Engineer: The surface our binder covers is mostly loops, with parts of a few helices and a little strand, on the archaeal large ribosomal subunit protein eL30.

The target sequence is: MNINKAIRVAIDTGKVYMGSEETLNALINRKIKLAIVADNCLADKKADLKKFANLNKIHIFEFKGTSMELGAICGRPHVVAMLGIVESGDSDIFELGRRKE

The starting minibinder, 86 residues long, is: MEKELEKLLKEFIKKYAILVKALIKYGDIGDTMAEFSHFLKKKLKDKLNKEVEKEIDDEVKKYRVQFKKMKKEGKLMKYVDKQIKS

Backbone model:
């Protein structure tokens, strides 16, 4: 699967929270089904993500790229270190939730 | 090392001024700090070891707290503009 394309299609046709604060808040409130985290995400933010994702049984996909690269995939003028997927839309993005590490 | 990281923060803000301002307006301070951390590790690559990485991580955490406070007080954009001009 083309991961970058799956992310962009999910953003264009589904429902996604963007950014570490929005994603973590949505995760705590049990609104997301899949988390995506950039390689350079801050260690304490990633630790919080892992903690709440484990409690809510949400899979974390580790994007192999920086927050700058992820932001560009999202079509945003700013960096994005985390995404919270609510609805896949036309994407196959939830297949990432069935993959290991 | 604190003074070196402060100098590099100013350099980061100047180099990526448009991105930093977009992030304050639309984005997430934690996400900005992730990119700043990456910038620091790249700039300090020749000196990088586990001890230096921890120092970078600790200082980035302090800046993140400081910048969140500045944003809440409505002072962050003014601070960023000052760094760009100096």
């Amino acid at each position: 699967m083309n991961i970058n394309k799956a992310i962009r299609v999910a953003i264009d046709t589904g429902k996604v929270y963007m950014g570490s604060e929005e994603t973590l808040n949505a995760l705590i409130n049990r609104k997301i089904k899949l988390a995506i985290v950039a390689d350079n995400c801050l260690a304490d933010k990633k630790a919080d993500l892992k903690k709440f994702a484990n409690l809510n049984k949400i899979h974390i996909f580790e994007f192999k790229g920086t927050s700058m690269e992820l932001g560009a995939i999202c079509g945003r003028p700013h960096v994005v270190a985390m995404l919270g997927i609510v609805e896949s839309g036309d994407s196959d993005i939830f297949e990432l939730g069935r993959r290991k590490e | 090392m604190e003074k070196e990281l402060e100098k590099l923060l100013k350099e980061f803000i100047k180099k990526y001024a448009i991105l930093v301002k977009a992030l304050i307006k639309y984005g997430d301070i934690g996400d900005t700090m992730a990119e700043f951390s990456h910038f620091l590790k790249k700039k300090l690559k020749d000196k990088l070891n586990k001890e230096v990485e921890k120092e970078i991580d600790d200082e980035v955490k302090k800046y993140r707290v400081q910048f969140k406070k500045m944003k809440k007080e409505g002072k962050l954009m003014k601070y960023v503009d000052k760094q760009i001009k100096s």

How are its variants judged?

Analyst: Each design is compared with the incumbent, the best one so far, on which it is built. All structures and outcomes are computed predictions, with nothing measured in a lab.

Engineer: Give me a call on L19P, in the binder's second helix: keep, cut, or indifferent?

Analyst: The starting binder has no reliable placement on the target, so Leu19 has no contacts I can trust. Indifferent; predicted binding is flat. The proline version is also uncertainly placed, and the start remains the incumbent.

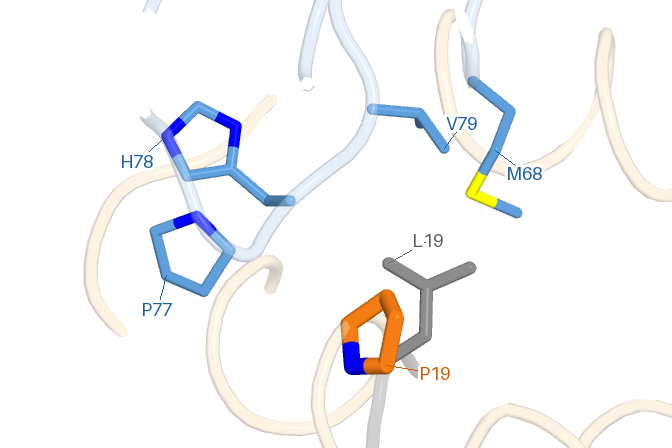
L19P is shown with the old side chain in gray, the new one in orange, and target Met68, Pro77, His78 and Val79 in blue. Dashes in these pictures mark polar contacts in a single prediction; the text goes by what most predictions agree on, which may be fewer bonds.

Engineer: Take D28Q in a binder loop together with E35A in the third helix, both without dependable contacts beforehand. Does the pair push affinity up or down?

Analyst: Down, by prediction, so neither is retained. There is still no settled pose, and I can't divide the loss between the two replacements.

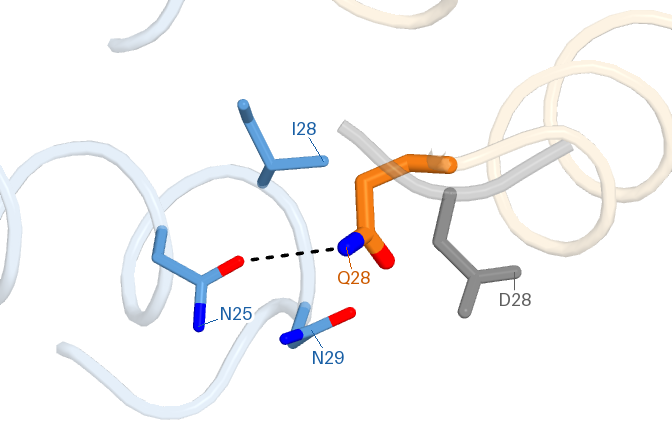
D28Q is shown with target Asn25, Ile28 and Asn29, the old binder laid onto the new pose.

Engineer: If D28Y alone went into that loop, would the complex be more or less stable?

Analyst: Less stable, as modelled, and Asp28 stays. Neither version docks convincingly, so contacts can't explain the loss.

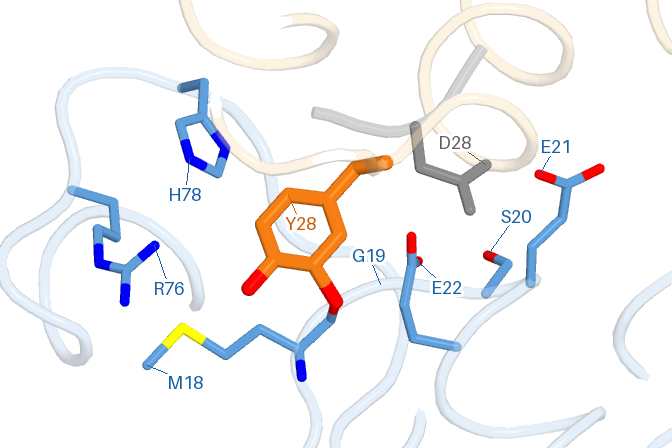
D28Y is shown with target residues including Ser20, Glu21 and His78.

Engineer: What's your call on L23Y, at a second-helix leucine whose partners are also uncertain?

Analyst: Indifferent; computed binding hardly moves. The aromatic ring leaves the placement unresolved, and the incumbent stands.

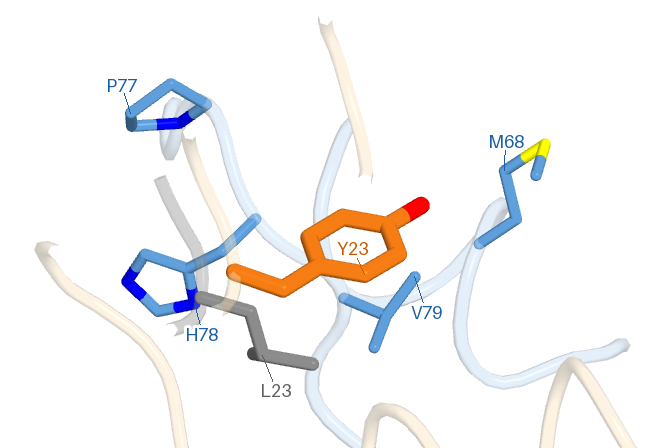
L23Y is shown with target Met68, Pro77, His78 and Val79.

Engineer: S37Q replaces a third-helix serine with no assignable contacts. Which way does affinity go?

Analyst: Up, in the prediction, and this design becomes the incumbent. The binder now takes a credible pose, with Gln37 resting against target Leu42. Glutamine reaches farther than serine and generally favors a helix more, and either property may help.

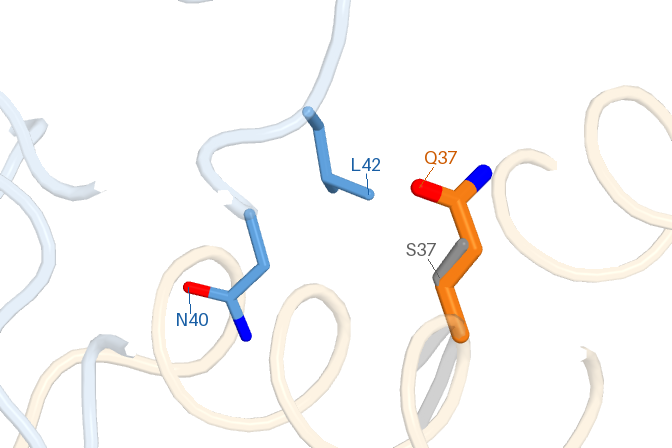
S37Q is shown with target Asn40 and Leu42.

Engineer: In that pose, what does binder Asp31 touch, and would D31T make the complex more or less stable?

Analyst: Asp31, on the third helix, lies against target Gly19, Val79, Val80 and Ala81. It hydrogen-bonds to the backbone of Ser20 and Ala81, and to the Ser20 side chain. With threonine the complex is predicted to be far less stable, and the pose becomes unreliable. A branched side chain with a single hydroxyl probably can't reproduce the bonds of a carboxylate.

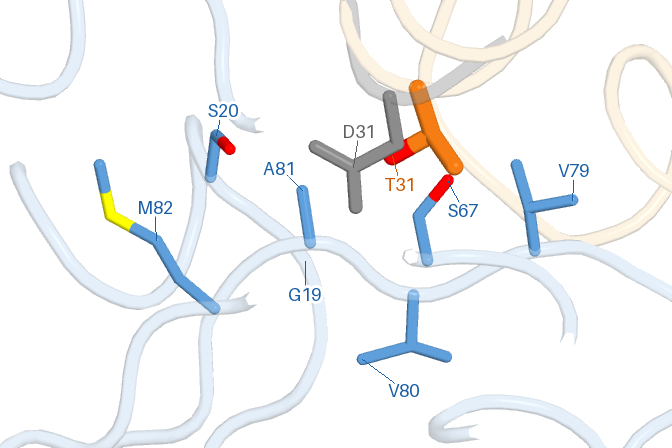
D31T is shown laid onto the earlier design's pose, with target residues including Gly19, Ser20, Val79 and Ala81.

Engineer: D31S puts serine into that same hydrogen-bond network. Keep, cut, or indifferent?

Analyst: Cut; predicted binding worsens sharply, and again no trustworthy pose remains. Serine is small and unbranched, so branching alone can't account for both losses. I infer that the target's backbone amides favor a charged acceptor with two oxygens. Asp31 stays.

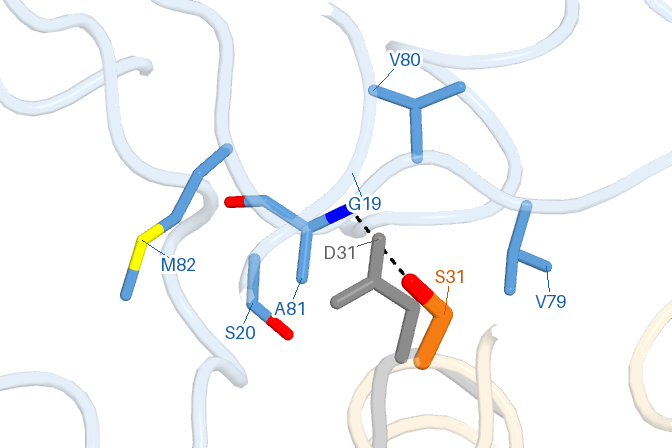
D31S is shown with target Gly19, Ser20, Val79, Val80, Ala81 and Met82.

Engineer: In the incumbent, binder Asp28 hydrogen-bonds to the backbone of target Ser20 and Glu21, but sits near Glu21's negative charge. Does D28H move affinity up or down?

Analyst: Far down, as computed, and the binder loses its defined placement. Aspartate is well suited to accepting backbone hydrogen bonds at the start of a helix, which may outweigh the repulsion. That would fit the tyrosine and glutamine designs too, although the latter carries another replacement. Asp28 is retained.

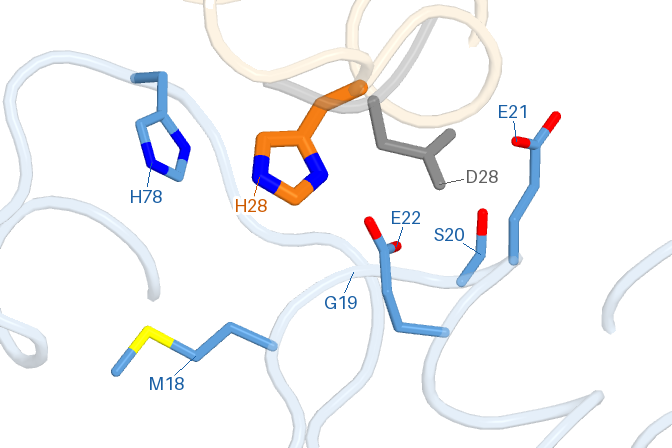
D28H is shown with target residues including Gly19, Ser20, Glu21 and Glu22.

Engineer: Binder Glu35 hydrogen-bonds to target Asn40, Ser67 and the backbone of Met68, while leaning on Met68 and Val79. How stable would the complex be with E35P?

Analyst: Much less stable, by prediction, so the incumbent holds. No dependable pose survives. Proline can't make those side-chain bonds and may also distort the third helix; I can't separate the two effects.

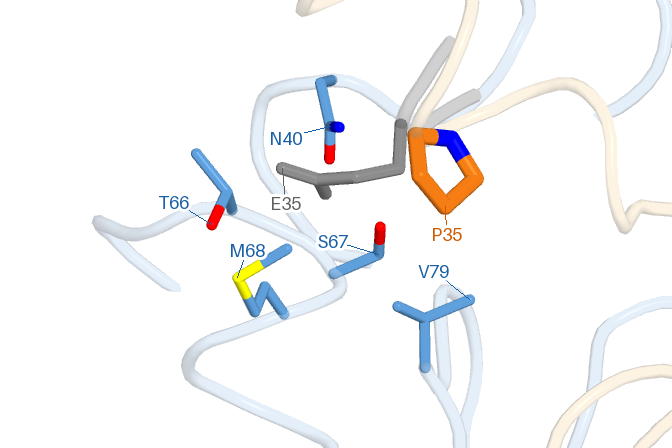
E35P is shown laid onto the earlier design's pose, with target Asn40, Thr66, Ser67, Met68 and Val79.

Engineer: Gly30, in the binder's third helix, only grazes target Leu42. Give me a call on G30D.

Analyst: Keep; predicted binding improves, and Asp30 joins Gln37 in the incumbent. It lies against target Lys45 and forms a salt bridge with it, the likely source of the gain. Elsewhere, binder Val60 loses its contact with target Leu42, binder Lys61 leaves target Asp44, and binder Arg64 comes near the like charge of Lys45. The new pairing apparently outweighs those shifts.

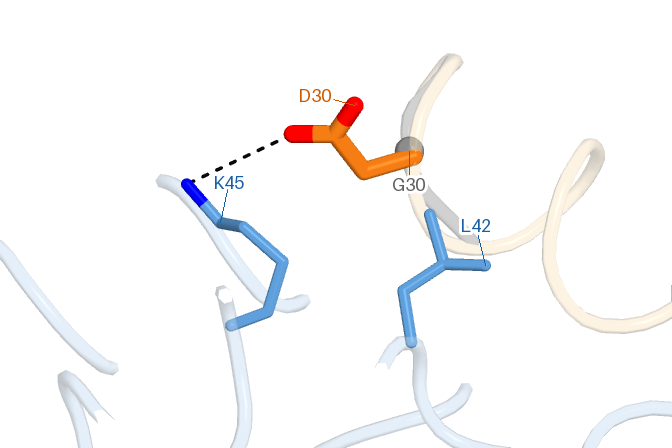
G30D is shown with target Leu42 and Lys45.

Engineer: Binder Leu19 now rests on target Met68. I'd welcome your opinion on whether L19V raises or lowers affinity.

Analyst: Neither, it seems from the prediction, so valine isn't carried forward. It only brushes target Met68, Pro77, His78 and Val79, suggesting that leucine's closer packing contributes little.

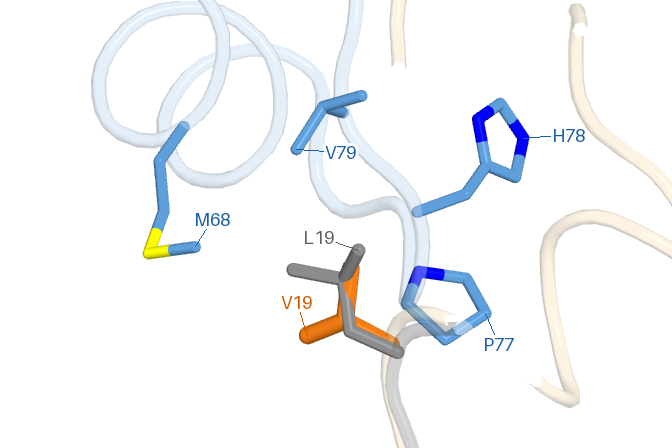
L19V is shown with target Met68, Pro77, His78 and Val79.

Engineer: Suppose L19P and T32L go in together. Binder Leu19 contacts target Met68, while Thr32, on the third helix, just reaches target Val79. More or less stable?

Analyst: More stable, as modelled, and both enter the incumbent. Pro19 lightly touches target Pro77 and His78, and Leu32 still only skims Val79. Binder Leu23 gains packing against His78, and binder Arg64 is no longer close to target Lys45. The binder may be settling differently, but neither replacement can take the credit alone, since the neutral result for L19P comes from a different background.

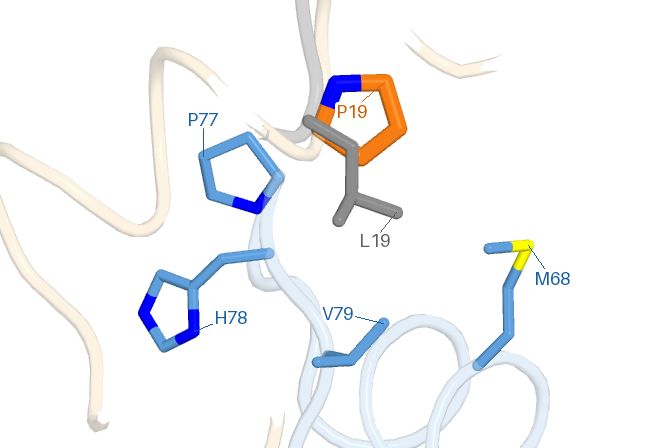
L19P is shown with target Met68, Pro77, His78 and Val79.

Engineer: E35I replaces the glutamate that bonds to target Asn40, Ser67 and Met68 and lies over Met68 and Val79. Keep, cut, or indifferent?

Analyst: Cut; computed binding falls steeply, and the pose is no longer credible. Isoleucine gives up the hydrogen bonds, and its short, branched shape probably offers too little packing to compensate.

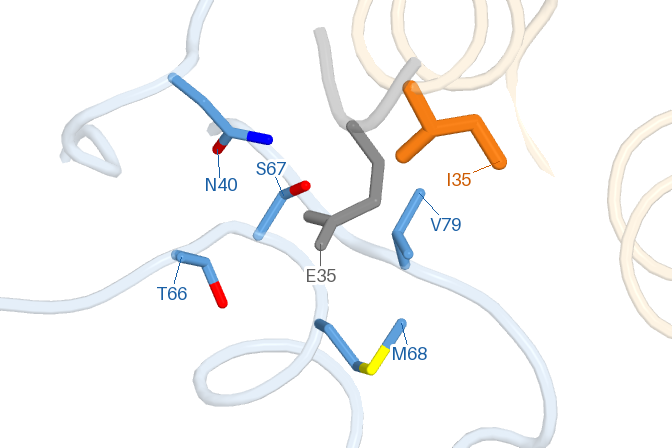
E35I is shown with target Asn40, Thr66, Ser67, Met68 and Val79.

Engineer: L23G removes the binder side chain that sits against target His78. Is affinity pushed up or down?

Analyst: Up, by a large predicted margin, making this the incumbent. Gly23 hardly meets His78, but neighboring binder Ala22 now packs against it. Binder Arg64 also returns to the vicinity of target Lys45. Glycine usually costs helix stability, so my inference is that removing bulk lets the second helix fit the target loop well enough to repay that cost.

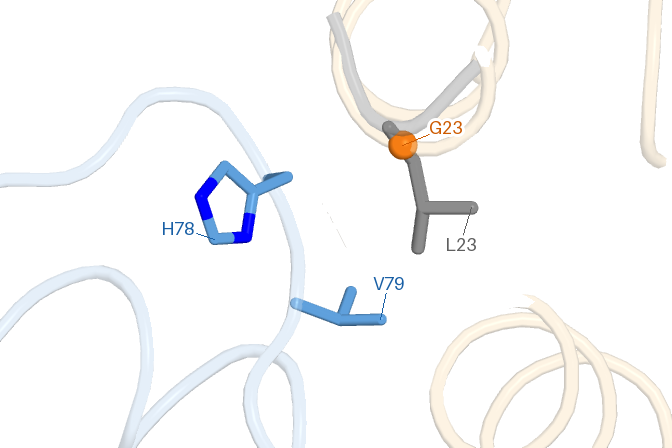
L23G is shown with target His78 and Val79.

Engineer: Gly27, in the binder's loop, makes only glancing contact with target His78. Would G27L leave the complex more or less stable?

Analyst: Far less stable in the prediction, so Gly27 stays. Leucine merely brushes target His78 and Val79. Binder Tyr26 gains contact with His78 while Ala22 loses it. The added bulk may disturb the fit, or the loop may need a backbone shape that glycine adopts more easily.

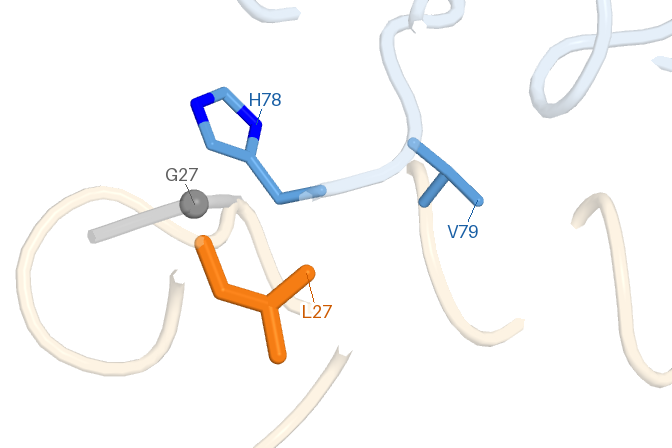
G27L is shown with target His78 and Val79.

Engineer: Binder Leu32 is at the fringe of target Val79. What's the call on L32K?

Analyst: Cut; binding is expected to be much weaker. Lysine makes only faint contact with target His78 and Val79, so the contacts don't explain a loss this large. A charge may be poorly hydrated there, or leucine may support the binder's own fold.

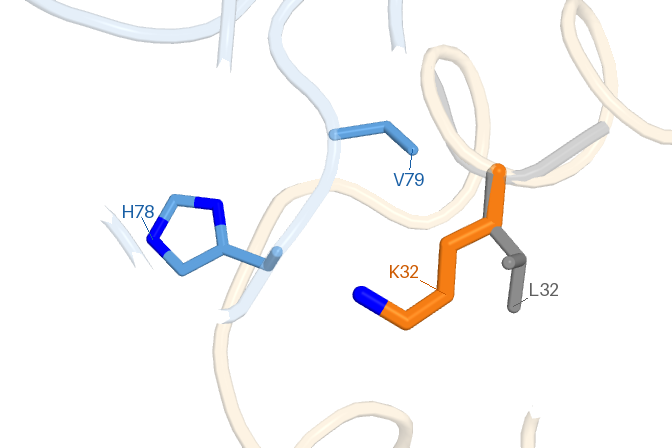
L32K is shown with target His78 and Val79.

Engineer: Ala22, on the binder's second helix, nestles against target Pro77 and His78. Does A22F send affinity up or down?

Analyst: Neither direction, as computed, and alanine stays. Phenylalanine keeps the packing with Pro77 but not with His78. There seems to be room for a ring, with no net benefit.

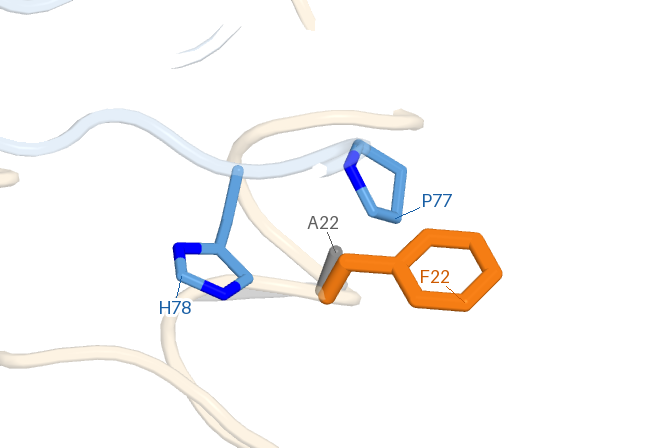
A22F is shown with target Pro77 and His78.

Engineer: Binder Glu35 still has its bonds to target Asn40, Ser67 and Met68, and its packing with Met68 and Val79. Would the complex be more or less stable with E35F?

Analyst: About equally stable, by prediction, so the incumbent is unchanged. Phe35 lies against Met68 and Val79 without the hydrogen bonds, and binder Ala34 loses its packing with target Asn40. Glutamate's bonds therefore look replaceable: a broad ring may recover enough through nonpolar contact, where isoleucine and proline do not.

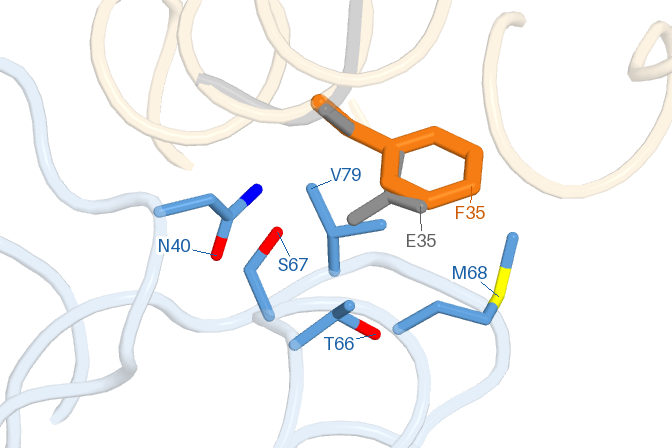
E35F is shown with target Asn40, Thr66, Ser67, Met68 and Val79.

Engineer: Which design ranks best overall?

Analyst: The one carrying L19P, L23G, G30D, T32L and S37Q. It ranks far above the start and has a confidently predicted interface.

Its sequence is: MEKELEKLLKEFIKKYAIPVKAGIKYGDIDDLMAEFQHFLKKKLKDKLNKEVEKEIDDEVKKYRVQFKKMKKEGKLMKYVDKQIKS

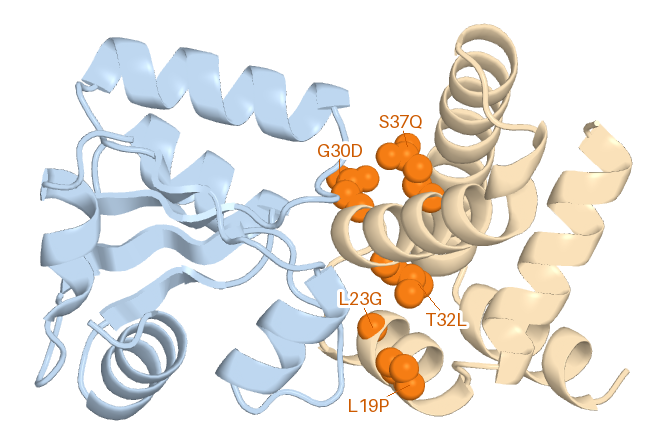
The whole final complex is shown with the target in pale blue, the binder in pale orange, and side chains that differ from the start as orange spheres.

Engineer: What does this target want from a binder?

Analyst: The predictions favor aspartates at binder positions 28 and 31, which between them bond to the target backbone at Ser20, Glu21 and Ala81. They also favor aspartate at 30, opposite target Lys45, and glutamine at 37, against target Leu42. Position 35 covers target Met68 and Val79, with either a hydrogen-bonding glutamate or a broad phenylalanine. Binder Tyr16, Ala34, His38 and Arg64 add contacts around these, including a salt bridge from Arg64 to target Asp44, though no replacement tests them.

Near target His78, the predictions favor glycine at binder positions 23 and 27, while 22 accepts alanine or phenylalanine. Binder Pro19, which rests on target Met68 in the final complex, is favored as a pair with Leu32. The changes they disfavor are giving up either backbone-binding aspartate, even for another polar residue, adding leucine's bulk at 27, placing lysine at 32, and putting proline or isoleucine at 35.